Side-chain replacements in a minibinder against an EAL domain-containing protein

The target is an EAL domain-containing protein from Sphingomonadales, possibly a single domain of it.

Target sequence: MEIRRLDLDVAIYRDRVQVTDRVTGKFVDQRADYPFSSATNIIAEPRFLEDTLVKAIRQMLEGGFSLRHPIAHVIASELPLSPTQKMQVETCLREAGMGEIVFDL

Starting binder sequence: DAERLRRIAELGDILNELFFAAIDTRMGYRRLVRRNGHPVRADYERYIRTENTLERRSDIVTDMILELDAQQ

This is the structural model for those sequences.
């Protein structure tokens, strides 16, 4: 058991997210229950991206905890993110409980 | 020092519950706004009070974990 703030890597794919604990390598691959992507917009339904992130974070925190709201590093996206889409991702991550969002694309 | 780590793990479980309770509270409020078509002041005030309570409890539990961790 580690007593620390979680530091998470987040990768966004069409209708799927992957979250990895940067320190332990614990890995979660979460498919969306409802599509958040469309043919032309990887984030057509931000609400469903948020839901998908919440499910992934819930699995990540299973058996442990984060001392403070985790840090999220967005390290990959299946398609390039426009400035508007980066704002959407940041909002979804904050709504899913992340306390700090860093884009490392 | 297994007892100290066990207490920290128990507090960690509580912290997780508070973490997800805050998310659920915010999502619940947003669903009300969508259903009503606009924010309602009473719903917003109840949401803010709940969120503030959860955050205060989270801060308390965090401090308890840090205090136990410092007792090495």

All structures here are computed rather than measured, so every effect on binding is a prediction.

1. Q: After changing binder Met27 to Arg, does the binder bind the target more or less avidly? A: More avidly, the prediction says. Met27, on the first helix, only grazes target Glu50 and Asp51. Arg27 forms salt bridges with them and rests against target Val54, so a positive charge probably suits this acidic patch. Binder Arg26 and Thr62 lose hydrogen bonds to the target backbone, apparently at an affordable cost. This design becomes the template, the best so far, on which trials are built and against which they are judged.

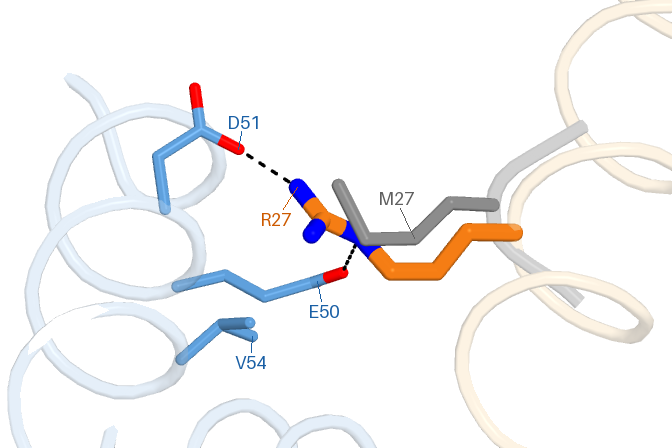
Binder Met27 to Arg, with the old side chain in gray, the new one in orange, and target Glu50, Asp51 and Val54 in blue. In every panel, a dashed line is a polar contact in that particular model; the description keeps to bonds found in a majority of the models.

2. Q: Are binder Asn16 to Gln and Phe20 to Tyr likely to make the binder stickier toward the target? A: No, it is predicted to be less sticky. On the first helix, Gln16 keeps the hydrogen bonds to the backbone of target Leu61 and Gly64 but loses target Phe65, as does binder Ile8. Tyr20 adds a hydrogen bond to the backbone of target Arg58 while giving up packing against target Ile57 and Leu61. Reduced nonpolar contact may be the cost, though neither replacement can be blamed alone.

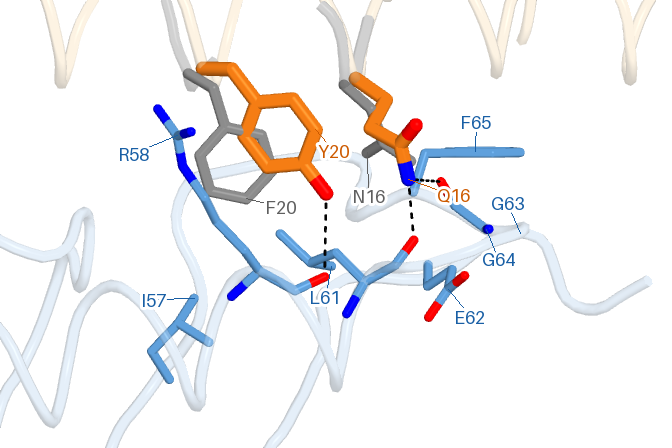
Binder Asn16 to Gln and Phe20 to Tyr, near target Ile57, Arg58, Leu61, Gly64 and Phe65.

3. Q: With its Phe20 changed to Val and Leu66 to Ala, would the binder hold the target more firmly? A: No, less firmly, as modelled. The Phe20 ring lies against target Ile57, Arg58 and Leu61, whereas Val20 scarcely reaches Arg58. On the second helix, Ala66 loses only a marginal contact with target Leu67, which makes the missing ring the likelier cause.

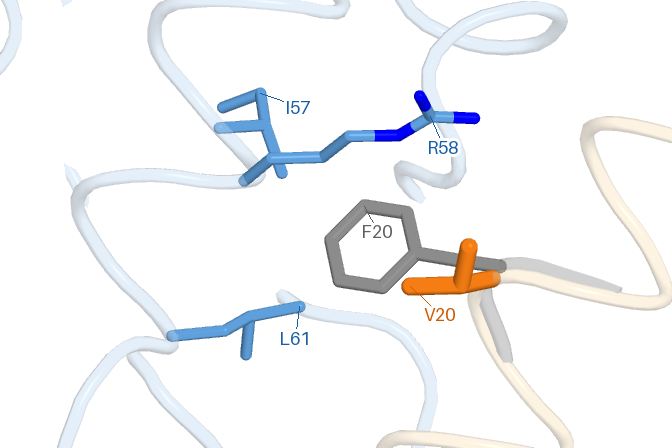
Binder Phe20 to Val, beside target Ile57, Arg58 and Leu61.

4. Q: Binder Asn16 to Gly and Arg30 to Thr: keep or toss, binding-wise? A: Toss; predicted binding worsens. Glycine has no side chain to bond with the backbone of target Leu61 and Gly64 or to lean on target Phe65. Farther along the first helix, Thr30 gives up the salt bridges to target Glu50 and Glu95, and binder Arg26 also loses its bridge to Glu95. Either site could account for the decline.

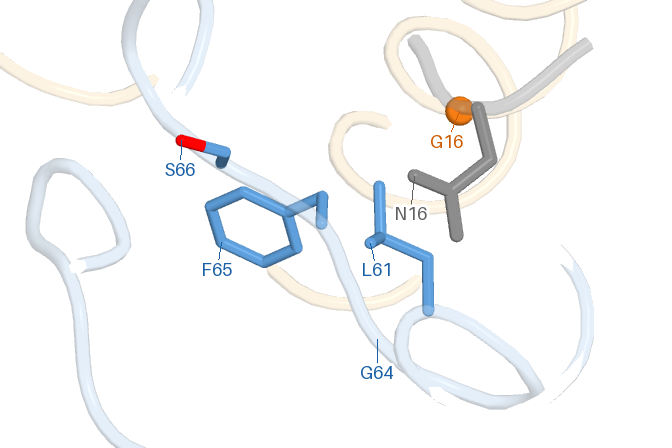
Binder Asn16 to Gly, with target Leu61, Gly64, Phe65 and Ser66.

5. Q: After changing binder Phe19 to Pro and Arg27 to His, is binding more or less avid? A: Far less avid, by prediction. In the template, Phe19 nestles among target Ile57, Leu61, His69, Pro70 and Gly97, while Arg27 pairs with the acidic patch. The variant cannot be placed reliably on the target, so its contacts are unknown. Proline removes the ring and may distort the first helix, and the mostly uncharged histidine is a poor salt-bridge partner.

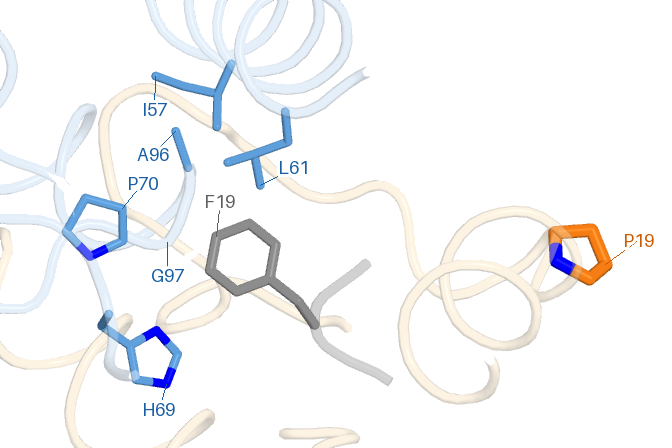
Binder Phe19 to Pro, with the variant laid onto the template's pose, near target Ile57, Leu61, His69, Pro70 and Gly97.

6. Q: Is binder Arg30 to Lys likely to make the binder stickier? A: No, computed binding is about unchanged. Lys30 reproduces the arginine's salt bridges with target Glu50 and Glu95 and its packing against Glu95. One long, positive side chain seems to serve as well as the other, and the template keeps Arg30.

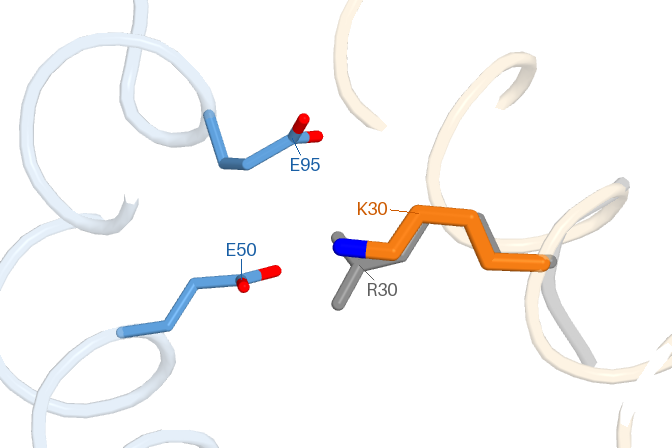
Binder Arg30 to Lys, beside target Glu50 and Glu95.

7. Q: With its Thr62 changed to Asn, would the binder hold on more firmly? A: No, it is expected to hold about as firmly as before. Thr62, on the second helix, just brushes target Leu67. Asn62 hydrogen-bonds to the backbone of target Arg68, and binder Leu66 settles against Leu67. The new bond may only repay the cost of taking polar groups out of water. It is not carried forward.

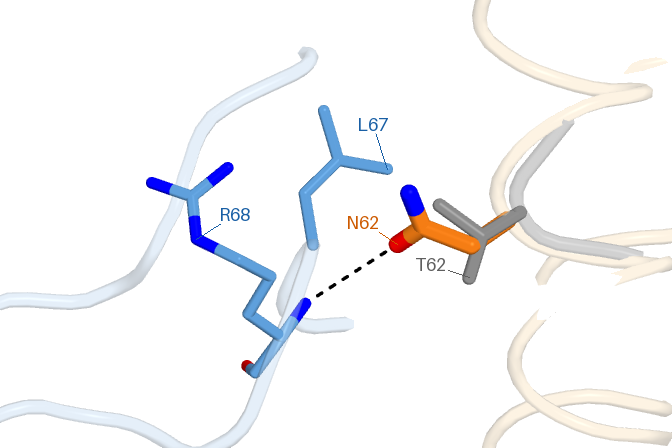
Binder Thr62 to Asn, near target Leu67 and Arg68.

8. Q: Binder Arg27 to Gln and Arg30 to Lys: keep or toss? A: Either; predicted binding is essentially unaffected, so the template stays. Gln27 trades the salt bridges with target Glu50 and Asp51 for a hydrogen bond to Glu50, while Lys30 still pairs with target Glu50 and Glu95. Since Lys30 alone makes little difference, a neutral hydrogen-bonding side chain appears adequate at binder position 27.

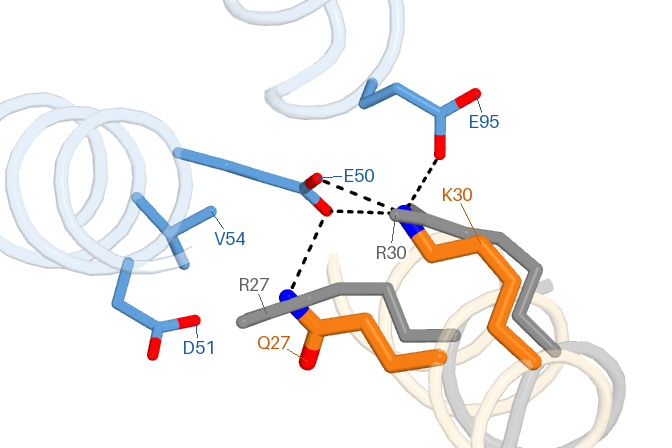
Binder Arg27 to Gln and Arg30 to Lys, with target Glu50, Asp51, Val54 and Glu95.

9. Q: After changing binder Phe20 to Glu and Arg30 to Glu, does it bind more or less avidly? A: Apparently neither; modelled binding looks unchanged. Glu20 loses the ring's contact with target Ile57 and Leu61, but lies along target Arg58 and forms a salt bridge with it. Glu30 puts a negative charge near its former partners, target Glu50 and Glu95. Gains and losses may cancel, or the bridges at binder position 30 may matter little. Neither replacement is kept.

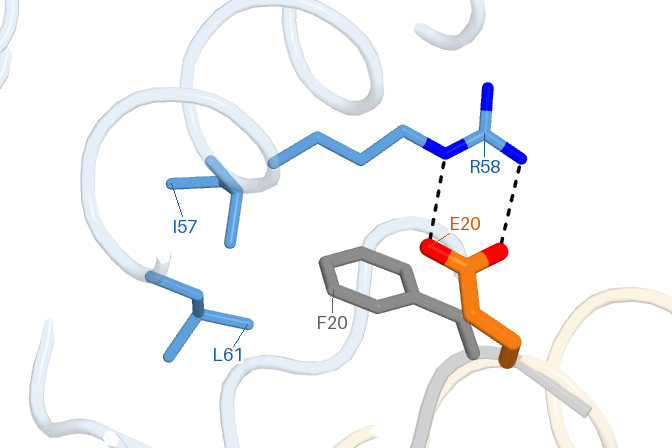
Binder Phe20 to Glu, beside target Ile57, Arg58 and Leu61.

10. Q: Is binder Ile23 to Tyr likely to make the binder stickier? A: No, the prediction is about the same. Ile23, on the first helix, sits against target Ala96 and Gly97. Tyr23 touches target Val54, Glu95 and Ala96 and hydrogen-bonds to target Glu50, but binder Arg27 loses its salt bridge to that glutamate. This looks like an even exchange, and Ile23 stays.

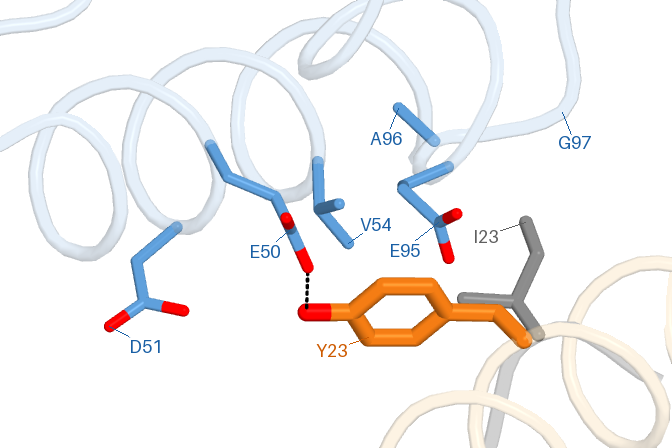
Binder Ile23 to Tyr, among target Glu50, Val54, Glu95, Ala96 and Gly97.

11. Q: With its Gly12 changed to Leu and Asp69 to Leu, would the binder hold on more firmly? A: No, far less firmly, as computed. Gly12, on the first helix, hardly meets target Gly64 and Phe65. Leu12 presses on target Ile3 and Phe65, but binder Ile8 loses those residues and binder Asn16 loses Phe65. On the second helix, Leu69 touches target Ile3 just as the aspartate does. Bulk at position 12 may wedge its neighbors away, although the trial does not isolate it.

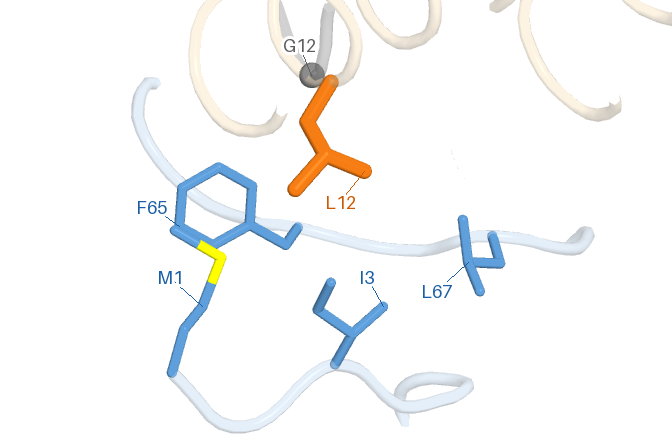
Binder Gly12 to Leu, near target Met1, Ile3, Phe65 and Leu67.

12. Q: Binder Phe20 to Thr and Ile65 to Phe: keep or toss? A: Toss; predicted binding worsens sharply. Thr20 retains target Arg58 but loses target Ile57 and Leu61. The binder's new Phe65, on the second helix, still meets the target's own Phe65 and also reaches target Ile3. Binder Ile8 parts from those residues, and binder Ala9 from target Met1. Crowding at one site and thinner packing at the other could each contribute.

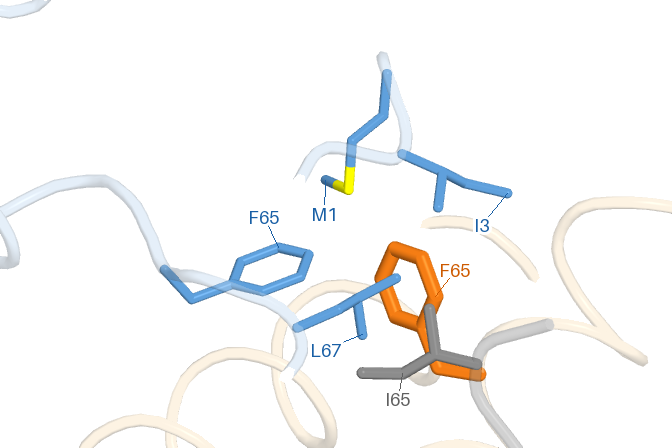
Binder Ile65 to Phe, with target Met1, Ile3, Phe65 and Leu67.

13. Q: After changing binder Phe19 to His and Arg26 to Pro, is binding more or less avid? A: Much less avid, the modelling suggests. The more polar His19 lies against target Arg68 and His69, leaving target Ile57, Leu61, Pro70 and Gly97. Pro26 loses the arginine's packing and salt bridge with target Glu95. Proline may also disturb the first helix, so the damage cannot be assigned to histidine alone.

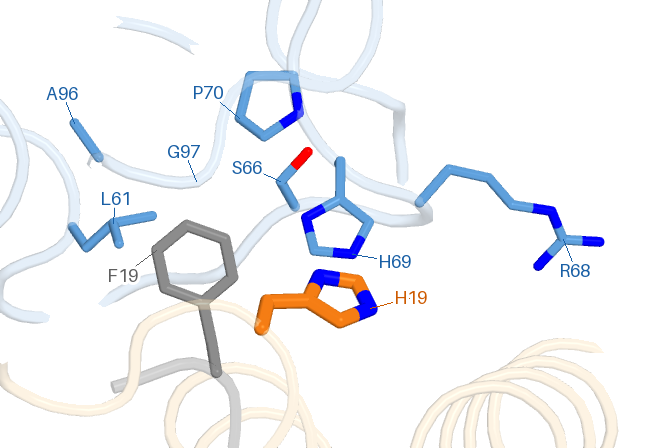
Binder Phe19 to His, near target Leu61, Arg68, His69, Pro70 and Gly97.

14. Q: Are binder Leu5 to Glu and Phe20 to Tyr likely to make the binder stickier? A: No, expected binding is about unchanged, and the template stands. Early in the first helix, Glu5 only skims target Met1, against which Leu5 rests. Tyr20 keeps target Arg58 and Leu61 but loses target Ile57. Tyrosine seems tolerable here, which points toward Gln16 as the likelier liability in trial 2.

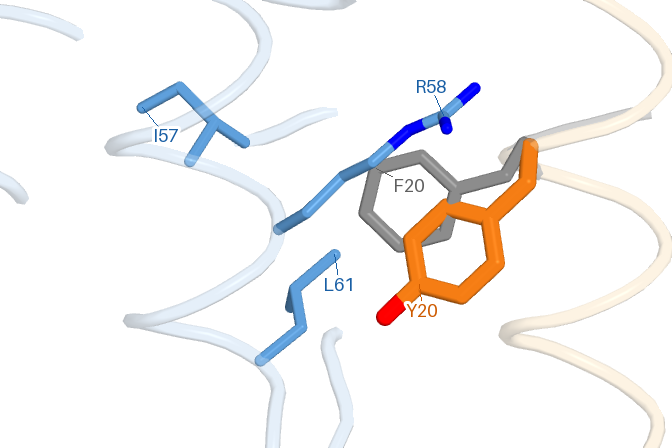
Binder Phe20 to Tyr, beside target Ile57, Arg58 and Leu61.

15. Q: With its Leu15 changed to Met and Thr62 to Trp, would the binder hold on more firmly? A: No, the predicted hold is far weaker. On the first helix, Met15 swaps faint contact with target Phe65, Ser66 and Leu67 for faint contact with target Arg68. Where Thr62 brushes Leu67, Trp62 lies against target Ile3 and Arg68, and binder Asp59 gains a salt bridge to Arg68. However, binder Ile8 loses target Ile3 and Phe65, and binder Phe19 loses target Ile57. The large ring may displace packing worth more than it adds.

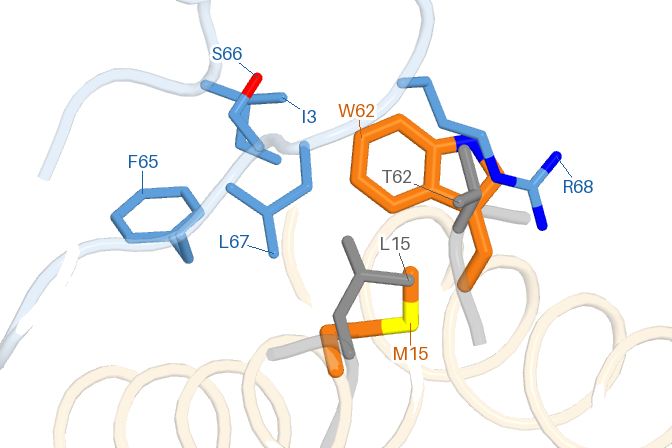
Binder Thr62 to Trp and Leu15 to Met, with target Ile3, Phe65, Ser66, Leu67 and Arg68.

16. Q: Binder Ile65 to Arg: keep or toss? A: Toss; computed binding worsens greatly. Ile65 rests on target Phe65, whereas Arg65 meets target Ile3 instead, and binder Ile8 loses target Met1, Ile3 and Phe65. This replacement is tested alone, and it suggests that a long, charged side chain disrupts the nonpolar cluster.

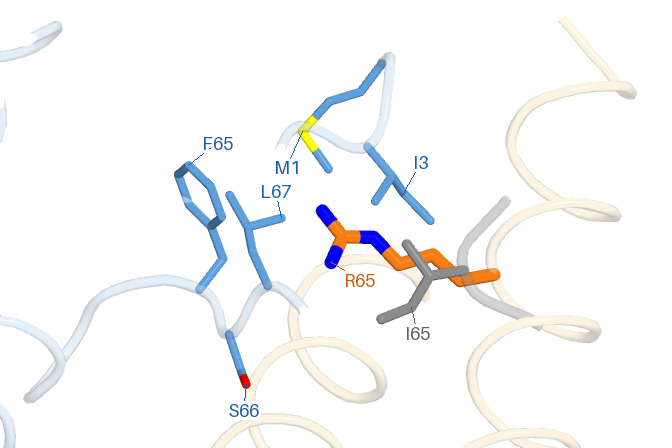
Binder Ile65 to Arg, near target Met1, Ile3, Phe65 and Leu67.

17. Q: After changing binder Arg30 to Leu and Ile65 to Val, does it bind more or less avidly? A: More avidly, by prediction. Leu30 gives up the salt bridges with target Glu50 and Glu95 and hardly reaches the latter. Val65 keeps target Phe65 and adds target Leu67, while binder Leu15 closes on target Phe65 and binder Asn16 on target Leu61. The smaller valine may let the surfaces seat more closely, but neither replacement is tested alone. Both enter the template.

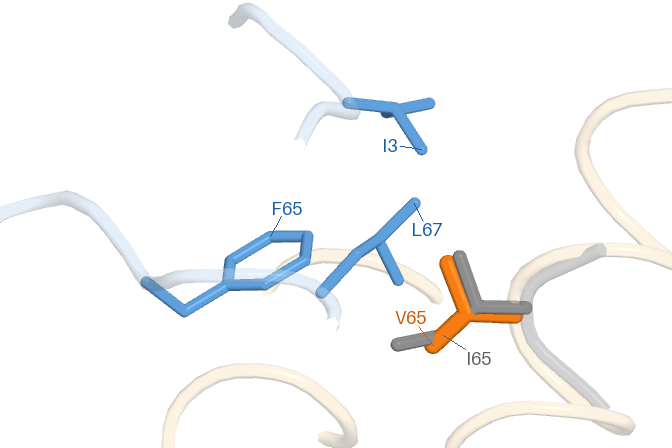
Binder Ile65 to Val, beside target Ile3, Phe65 and Leu67.

18. Q: Are binder Ala9 to Ser and Phe19 to Ile likely to make the binder stickier? A: No, it is modelled as less sticky than the new template. Ser9 touches target Met1 as alanine does. Ile19 keeps target His69 but loses target Ile57, Leu61, Pro70 and Gly97. That loss is the likelier cause, suggesting that being nonpolar is not enough here without the ring's breadth.

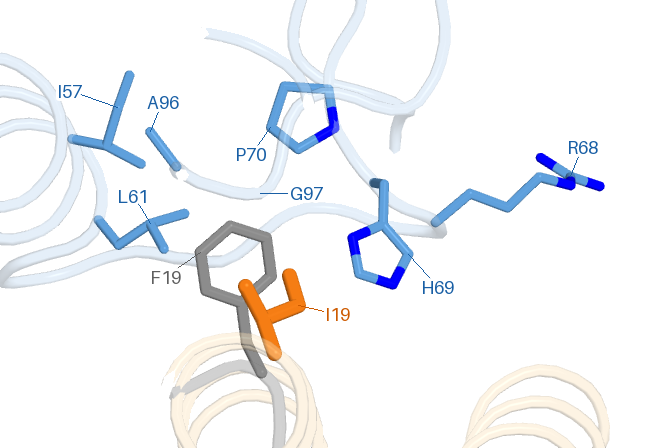
Binder Phe19 to Ile, among target Ile57, Leu61, His69, Pro70 and Gly97.

The best design overall comes from trial 17. It carries Met27 to Arg, Arg30 to Leu and Ile65 to Val, and is predicted to bind far better than the starting binder.

Final binder sequence: DAERLRRIAELGDILNELFFAAIDTRRGYLRLVRRNGHPVRADYERYIRTENTLERRSDIVTDMVLELDAQQ

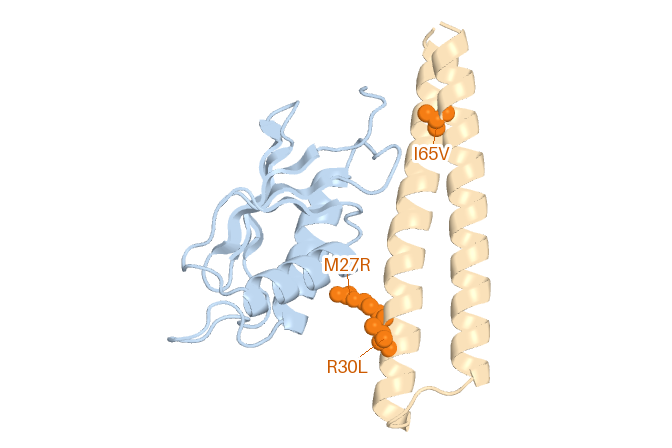
The whole final complex, with the target in pale blue, the binder in pale orange, and side chains that differ from the start as orange spheres.

What does this target want from a binder? At the center, the predictions favor binder Phe19 spread across target Ile57, Leu61, His69, Pro70 and Gly97, with binder Asn16 bonded to the backbone of target Leu61 and Gly64. Every trial replacing either fares worse, although each includes another replacement. Binder position 20 seems to prefer a side chain with reach along target Arg58: Phe, Tyr and Glu can serve, while the short Val and Thr appear only in poorer designs.

Facing target Glu50 and Asp51, the predictions favor Arg over Met at binder position 27, with Gln a plausible substitute. Binder Arg26 pairs with target Glu95, and a positive charge at binder position 30 appears dispensable.

Around target Met1, Ile3, Phe65 and Leu67, they favor modest nonpolar side chains: binder Ile8, with Val or Ile at binder position 65. They disfavor Arg at that position, and probably bulky additions at binder positions 12, 62 and 65 and proline within the first helix. Whenever binder Ile8 loses target Ile3 and Phe65 together, predicted binding falls steeply, whatever new contacts appear.